The starting design is a 124-residue nanobody that sits against a helical face of an LpdD-like chaperone-like domain-containing protein from Eubacteriales. Nothing here has been measured in a lab: every structure and every effect is a computed prediction.

Target: MINHTELTAGKGRFKVTLFLQETGGHGLCCFLTGGERPHVGGTVLASLSERVNDGGMTCNLWNIPLPGHKDSYLAEKLAKTLCLATNQPVAITAGLHVDNASEEDIQLLVSNGCDTVAQYLQLIGKEG

Starting nanobody: QVQLQESGGGLVQAGGSLRLSCATSTHLRNLKMMAWFRQAPGKEREFVAVLDLNLPDMDYANSVKNRFTISRDNAKNTVYLQMNSLKPEDTAVYYCAASKKYSLFFGTERFDNWGQGTQVTVSS

The predicted pose of the binder on its target:
């Protein structure tokens, strides 16, 4: 069975939703949206890679930002986290926006985005 | 209000290892990030490593990547810095820092609480 999962964190105009589609172990396809205007701000693909120097695991990342670069940074963080935690390639498209956001507002959106991924990892038993 | 206590510093020969500990006065789940910084004499305090306390995620300064490892023990409310392959340029006072807020960028201004520091001296 291939599951679709929706997870939310935060309230009101700071609410963030992770839409996540499983493929039965062959990847995660995600849309991370939040704030006042859903949109496409950037897309990241993460794939597993083996480090040359010690054989440990890391991810190759392909980042395709639109103007609005902060969506792309959060998408990179979360795609890498999911990729390493689930041993699957991960694609995340992110669009997070609050009008006239202060630094604190941005940090709250970031925190809420991280919380949706933490909820998913807890749901699948990979909480760290 | 969160109190941080570093320990584990000392004198070590180049190529050696040390493990630093930072005990907190609160459960780690009450925090968002913990980090290590260091300050050599006459220099500014610089970022070393950070641990995200909500996700299995960490980051390192380029100068310590692949030599230092940050980790945690939730039962002891403690974060560690394992330092391997130490070099004389790693000589500094090492500070533990904590924040109740996330940041994607890790300057000293992002951290609310600081320990008093522990000296690490790496001899040639």
């Amino acid at each position: 069975m291939i599951n679709h999962t929706e997870l939310t964190a935060g309230k009101g105009r700071f609410k963030v939703t992770l839409f996540l589609q499983e493929t039965g172990g062959h990847g995660l396809c995600c849309f991370l949206t939040g704030g006042e205007r859903p949109h496409v701000g950037g897309t990241v693909l993460a794939s597993l890679s083996e480090r040359v120097n010690d054989g440990g695991m890391t991810c190759n990342l392909w980042n395709i930002p639109l103007p609005g670069h902060k969506d792309s940074y959060l998408a990179e963080k979360l795609a890498k986290t999911l990729c390493l935690a689930t041993n699957q390639p991960v694609a995340i498209t992110a669009g997070l926006h609050v009008d006239n956001a202060s630094e604190e507002d941005i940090q709250l959106l970031v925190s809420n985005g991280c919380d949706t991924v933490a909820q998913y990892l807890q749901l699948i038993g990979k909480e760290g | 209000q969160v109190q941080l206590q570093e320990s584990g510093g000392g004198l070590v020969q180049a190529g050696g290892s040390l493990r630093l500990s930072c005990a907190t006065s609160t459960h780690l789940r009450n925090l968002k990030m913990m980090a290590w910084f260091r300050q050599a004499p006459g220099k500014e305090r610089e970022f070393v490593a950070v641990l995200d306390l909500n996700l299995p995620d960490m980051d390192y300064a380029n100068s310590v990547k692949n030599r230092f490892t940050i980790s945690r023990d939730n039962a002891k409310n403690t974060v560690y810095l394992q330092m391997n392959s130490l070099k004389p340029e790693d000589t500094a006072v090492y500070y533990c820092a904590a924040s109740k807020k996330y940041s994607l960028f890790f300057g000293t201004e992002r951290f609310d609480n600081w320990g008093q520091g522990t000296q690490v001296t790496v001899s040639s």

Residues are numbered sequentially along each chain, not by an antibody scheme. Two binder loops make the initial contacts. In CDR2, D52 and D57 form salt bridges with target K77, and N54 hydrogen-bonds to target D115. Between them, L55 lies against target T81, C114, V117 and A118, and P56 against target T81 and L121.

In CDR3, Y102 covers target S111 and C114, L104 nestles among target Y73, K77 and V110, and F105 leans on target Y73. Two more salt bridges join binder K101 to target E104 and binder R110 to target E103.

The first mutant, L104I in CDR3, ranks lower than the starting design. Leucine fits against target Y73, K77 and V110, whereas with isoleucine the nanobody cannot be placed reliably. The two are equally large and similarly hydrophobic, so shape is the likely issue: isoleucine branches next to the backbone and may fill the space less well.

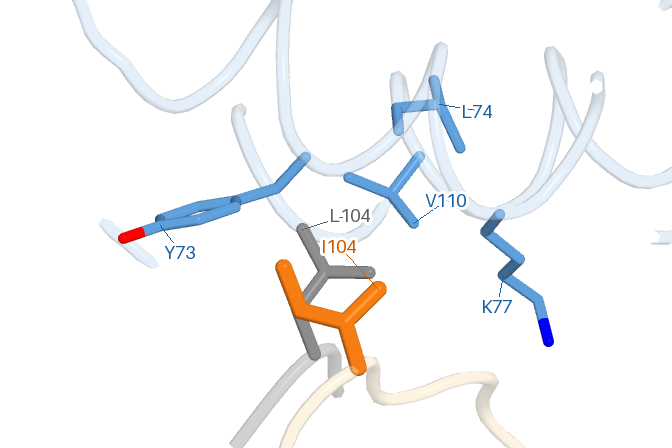
L104I beside target Y73, L74, K77 and V110, with the old side chain in gray, the new one in orange and target residues in blue. Each close-up shows one of several predicted models, with close polar atoms joined by dashes; the text counts only contacts that most of the models share.

Y102W, also in CDR3, is a poorer predicted binder than the start. The tyrosine rests on target S111 and C114, and the tryptophan mutant has no dependable binding geometry. These small target residues offer a surface on which a ring can lie, but the broader indole may not fit it.

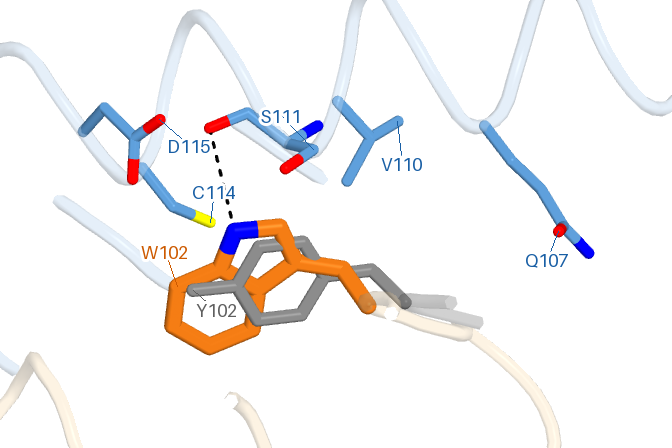
Y102W with target Q107, V110, S111, C114 and D115.

With Y102K, predicted binding is greatly reduced. The ring over target S111 and C114 gives way to a flexible, charged chain, and the position of the binder becomes uncertain. Lysine could in principle pair with nearby target D115, but that possibility does not seem to make up for the lost flat surface.

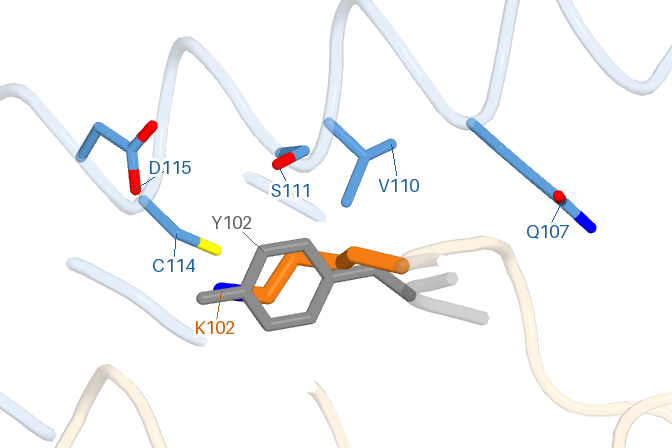
Y102K laid onto the earlier design's pose, with target Q107, V110, S111, C114 and D115.

The double mutant P56H and Y102F is disfavored by the calculation. In the parent, CDR2's P56 touches target T81 and L121 while Y102 covers target S111 and C114; the mutant yields no trustworthy arrangement. Histidine replaces a compact, rigid residue with a larger polar one, and phenylalanine keeps the ring but drops the hydroxyl. Either could be responsible, so this does not show that the hydroxyl is needed.

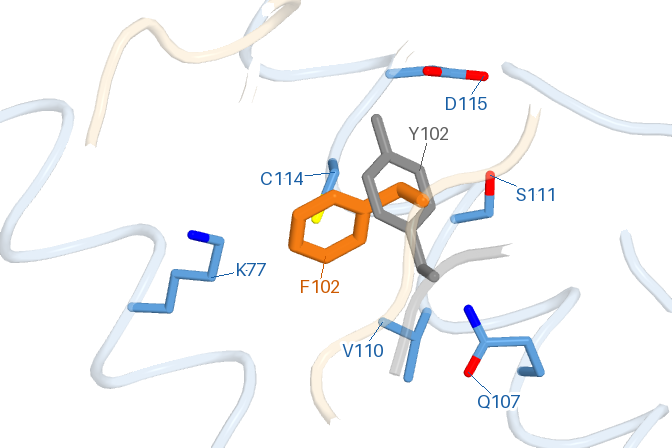
Y102F from the double mutant, with target K77, Q107, V110, S111, C114 and D115.

D52R in CDR2 ranks far higher than the starting design. It trades a salt bridge with target K77 for a positive charge close to that same lysine, which alone would be expected to hurt. Other contacts shift, however. Binder D59 now pairs with K77, and Y102 gains a backbone hydrogen bond to target S111 and a contact with target D115, while P56 loses touch with target L121.

The local charges do not explain the gain. One reading is that arginine lets the nanobody settle differently, with K77 still paired and Y102 better seated. D52R is carried forward, and this mutant is the best design so far.

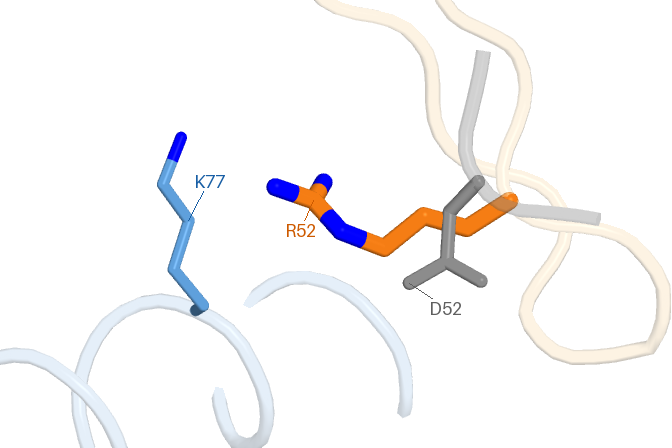
D52R next to target K77.

On this new background, Y102I is predicted to weaken binding sharply. The tyrosine now spans target S111, C114, D115 and A118 as well as making its backbone hydrogen bond to S111. With isoleucine, no convincing complex emerges. Hydrophobicity alone appears insufficient, perhaps because a short, branched side chain cannot cover this stretch of helix.

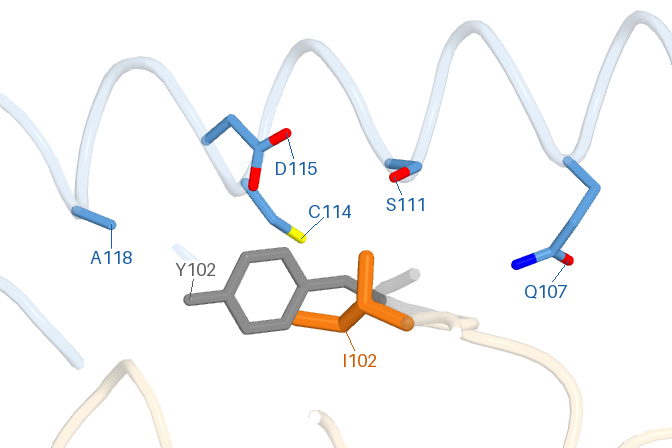
Y102I with target Q107, S111, C114, D115 and A118.

Two CDR3 mutations together, F105R and R110Y, give a better predicted binder than the best design so far. By this stage F105 only grazes target Y73 and Q107, and the arginine that replaces it forms a salt bridge with target E103. Binder R110 had been paired with target E104 and lying against target Q107; the tyrosine gives up the charge pair but keeps the Q107 contact.

In effect, the loop's positive charge moves to a position that was doing little, and still meets the target's acidic edge. That may account for the gain, although neither mutation is tested alone. Both join D52R in the best design so far.

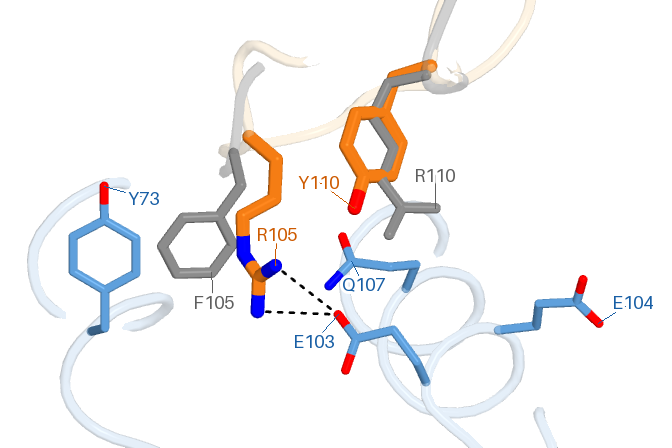
F105R and R110Y with target Y73, E103, E104 and Q107.

Combining Y102I with S103M in CDR3 ranks far lower. Before the change, Y102 makes its broad contact from target S111 to A118, and binder S103 just brushes target Q107. Afterward, the binding mode is too uncertain to read. Y102I alone was already strongly disfavored, so the methionine evidently offers no rescue, and its own effect is unknown.

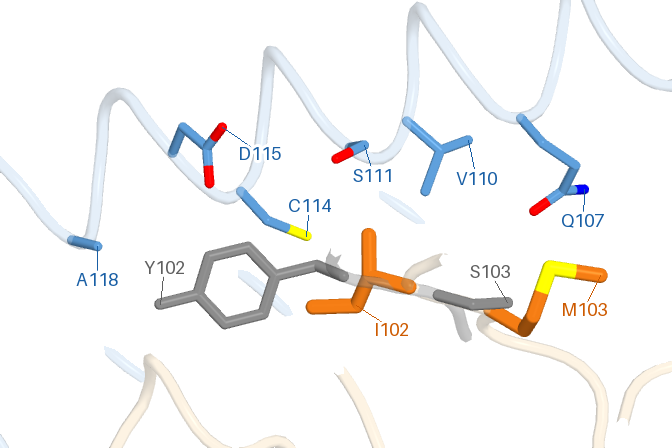
Y102I and S103M with target Q107, V110, S111, C114, D115 and A118.

Y102W, tried again on the current background, is strongly disfavored by the calculation. Tyrosine's contacts with target S111, C114, D115 and A118 again give way to an unreliable placement. Since the outcome is poorer on two backgrounds, the site probably depends on the size and shape of the ring as well as on its being aromatic.

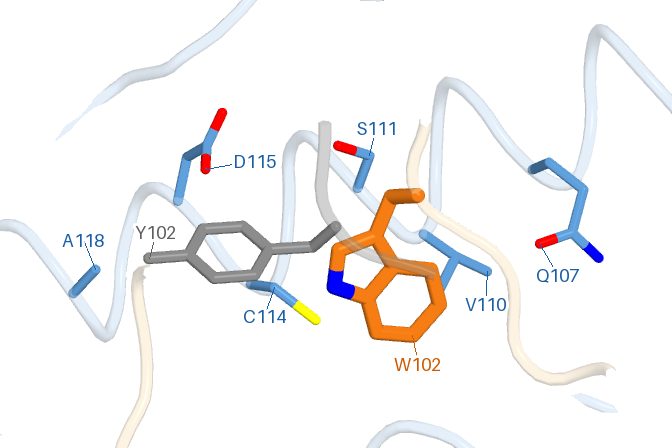
Y102W on the later background, with target Q107, V110, S111, C114, D115 and A118.

Predicted binding is improved by N54G in CDR2. The asparagine no longer has its original hydrogen bond to target D115 and only skims target A118, L121 and E127, as does the glycine. The differences lie with its neighbors: P56 gains contact with target T81 and L121, while L55 loses target C114. Glycine allows backbone angles that other residues find costly, so it may let the loop lay the proline against the target. N54G is added to the best design so far.

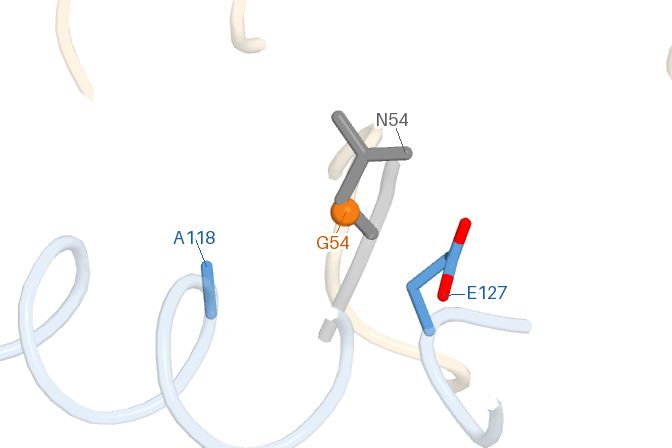
N54G near target A118 and E127.

S99A in CDR3 leaves predicted binding essentially unchanged. Neither serine nor alanine makes a consistent contact with the target, so removing the hydroxyl plausibly costs and gains little. The serine stays.

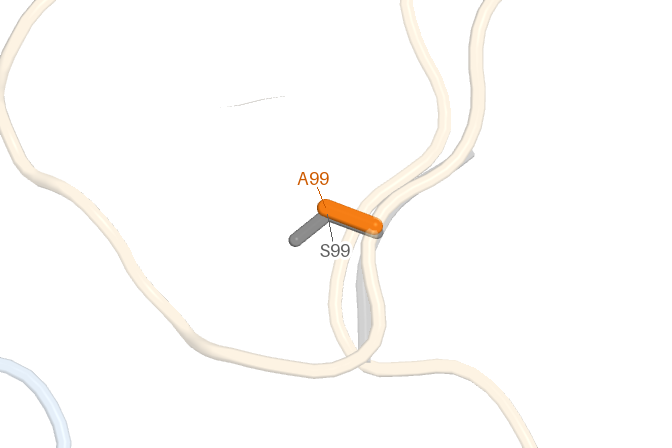
S99A, with no target residue close enough to be drawn.

The mutant Y102T is a much poorer predicted binder. Of the four target residues that tyrosine covers, threonine reaches only C114, and the backbone hydrogen bond to target S111 disappears. Elsewhere, P56 loses target T81 and R105 loses its contact with target Q107. Threonine keeps a hydroxyl but has little reach, and the losses in both loops suggest that the ring helps seat the whole nanobody.

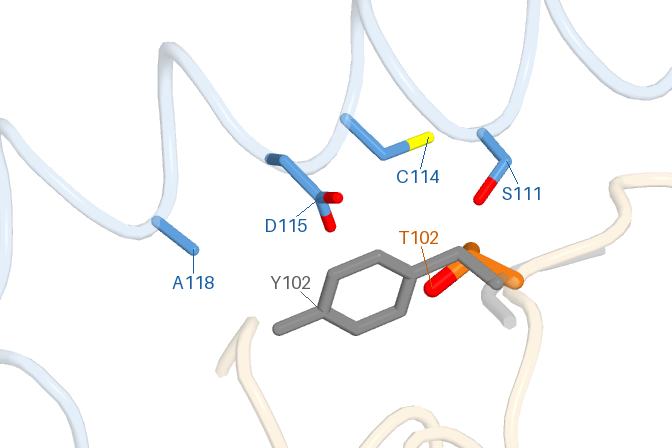
Y102T with target S111, C114, D115 and A118.

D57E in CDR2 ranks about level with the best design so far. Aspartate forms a salt bridge with target K77, while the longer glutamate lies against target T81 and hydrogen-bonds to it. Binder D59 also loses its bridge to K77, and R105 its contact with target Q107. In return, R52 is no longer close to the like charge of K77, and L104 picks up target C114. The changes appear to balance, which suggests that the K77 salt bridges can be traded for other contacts. The mutation is not kept.

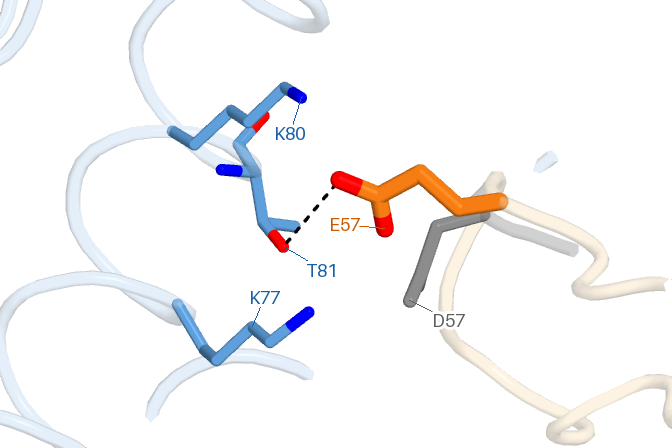
D57E with target K77, K80 and T81.

Y102N with R105F, both in CDR3, is predicted to weaken binding greatly. Asparagine preserves a good deal: it keeps the backbone hydrogen bond to target S111, touches S111 and C114, and hydrogen-bonds to target D115, though it falls short of target A118. Phenylalanine at 105 gives up the salt bridge with target E103 and the contact with target Q107, and finds no stable partner. A new hydrogen bond from D57 to target T81 does not compensate. Losing the ring and losing the charge pair could each matter, and their shares cannot be separated.

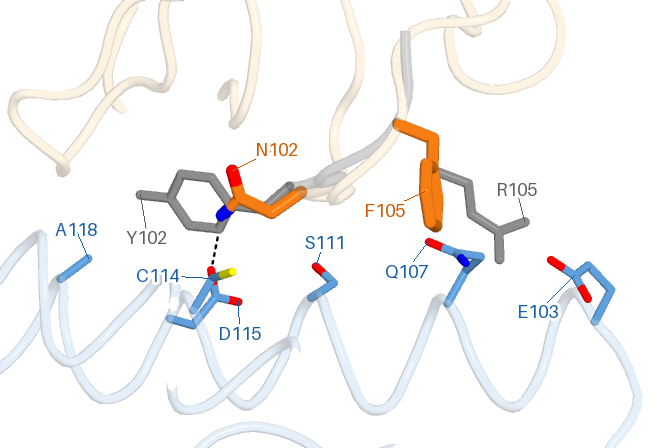
Y102N and R105F with target E103, Q107, S111, C114, D115 and A118.

The CDR2 pair P56R and D57S ranks lower than the best design so far. Arginine leaves proline's site on target T81 and L121 for the target's C-terminal tail, where it hydrogen-bonds to the backbone of K126 and lies along E127 and G128. Serine loses the salt bridge with target K77 and hardly reaches T81. Although binder L55 gains target L78, T81 and C114, the overall exchange is unfavorable. Contacts with a probably mobile tail may be a weak substitute for those given up, but neither mutation can be blamed alone.

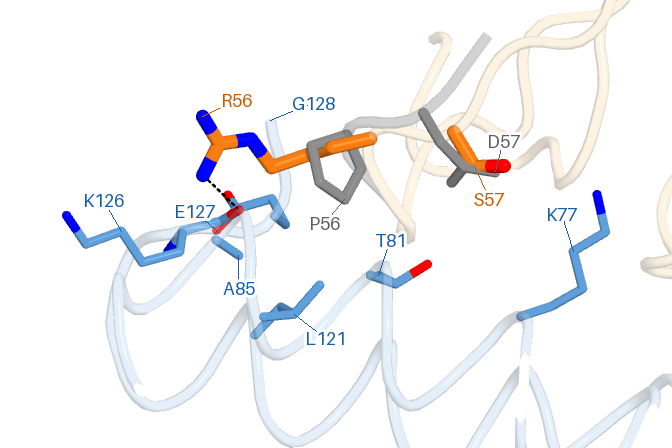
P56R and D57S with target K77, T81, A85, L121, K126, E127 and G128.

P56L makes no appreciable difference to predicted binding. Leucine also leaves target T81 and L121, resting instead against target K126 and E127, while binder L55 gains target T81 and C114. The neighboring leucine seems to cover for the loss, so proline is not indispensable here. With no clear gain, P56 is retained.

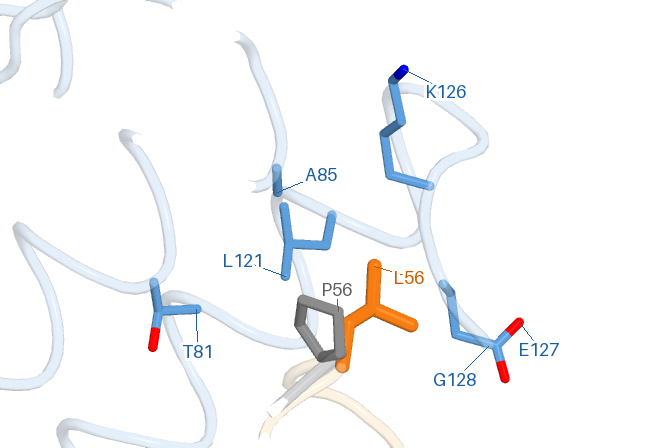
P56L with target T81, A85, L121, K126, E127 and G128.

The best design overall carries D52R, N54G, F105R and R110Y. It ranks far higher than the start, and its interface is predicted with confidence.

Final nanobody: QVQLQESGGGLVQAGGSLRLSCATSTHLRNLKMMAWFRQAPGKEREFVAVLRLGLPDMDYANSVKNRFTISRDNAKNTVYLQMNSLKPEDTAVYYCAASKKYSLRFGTEYFDNWGQGTQVTVSS

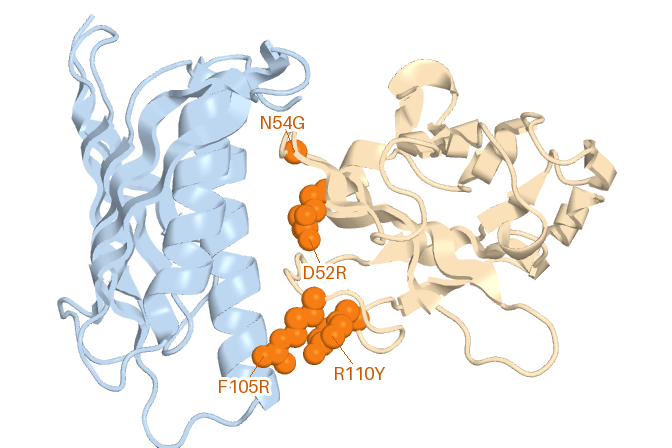
The final complex, with the target in pale blue, the binder in pale orange and the side chains that differ from the start as orange spheres.

The predictions favor a binder centered on Y102, with its ring across target S111, C114, D115 and A118 and its backbone hydrogen-bonded to S111. Every mutant that replaces it ranks lower, whether the substitute is larger, smaller, aliphatic or charged, though phenylalanine and asparagine appear only alongside other mutations. Binder L104, against target Y73, L74, K77 and V110, is preferred to isoleucine. These are the positions where substitution is best avoided.

In CDR2, the calculation favors glycine at 54, followed by nonpolar side chains: L55 on target V117 and A118, and P56 on target T81 and L121, with leucine tolerated at 56. Arginine is strongly preferred to aspartate at 52 despite the nearby target K77, which binder D57 and D59 pair with. Glutamate also serves at 57, while the combination of arginine at 56 and serine at 57 is disfavored.

At the edges, the favored arrangement pairs binder R105 with target E103 and sets both R105 and Y110 against target Q107. The final model also has CDR1's K32 bridging to target D115 and framework R72 hydrogen-bonding to the backbone of target G128, though neither was varied. Individual salt bridges appear exchangeable, so the predictions favor adjusting these outer charges while preserving the fit of Y102 and L104.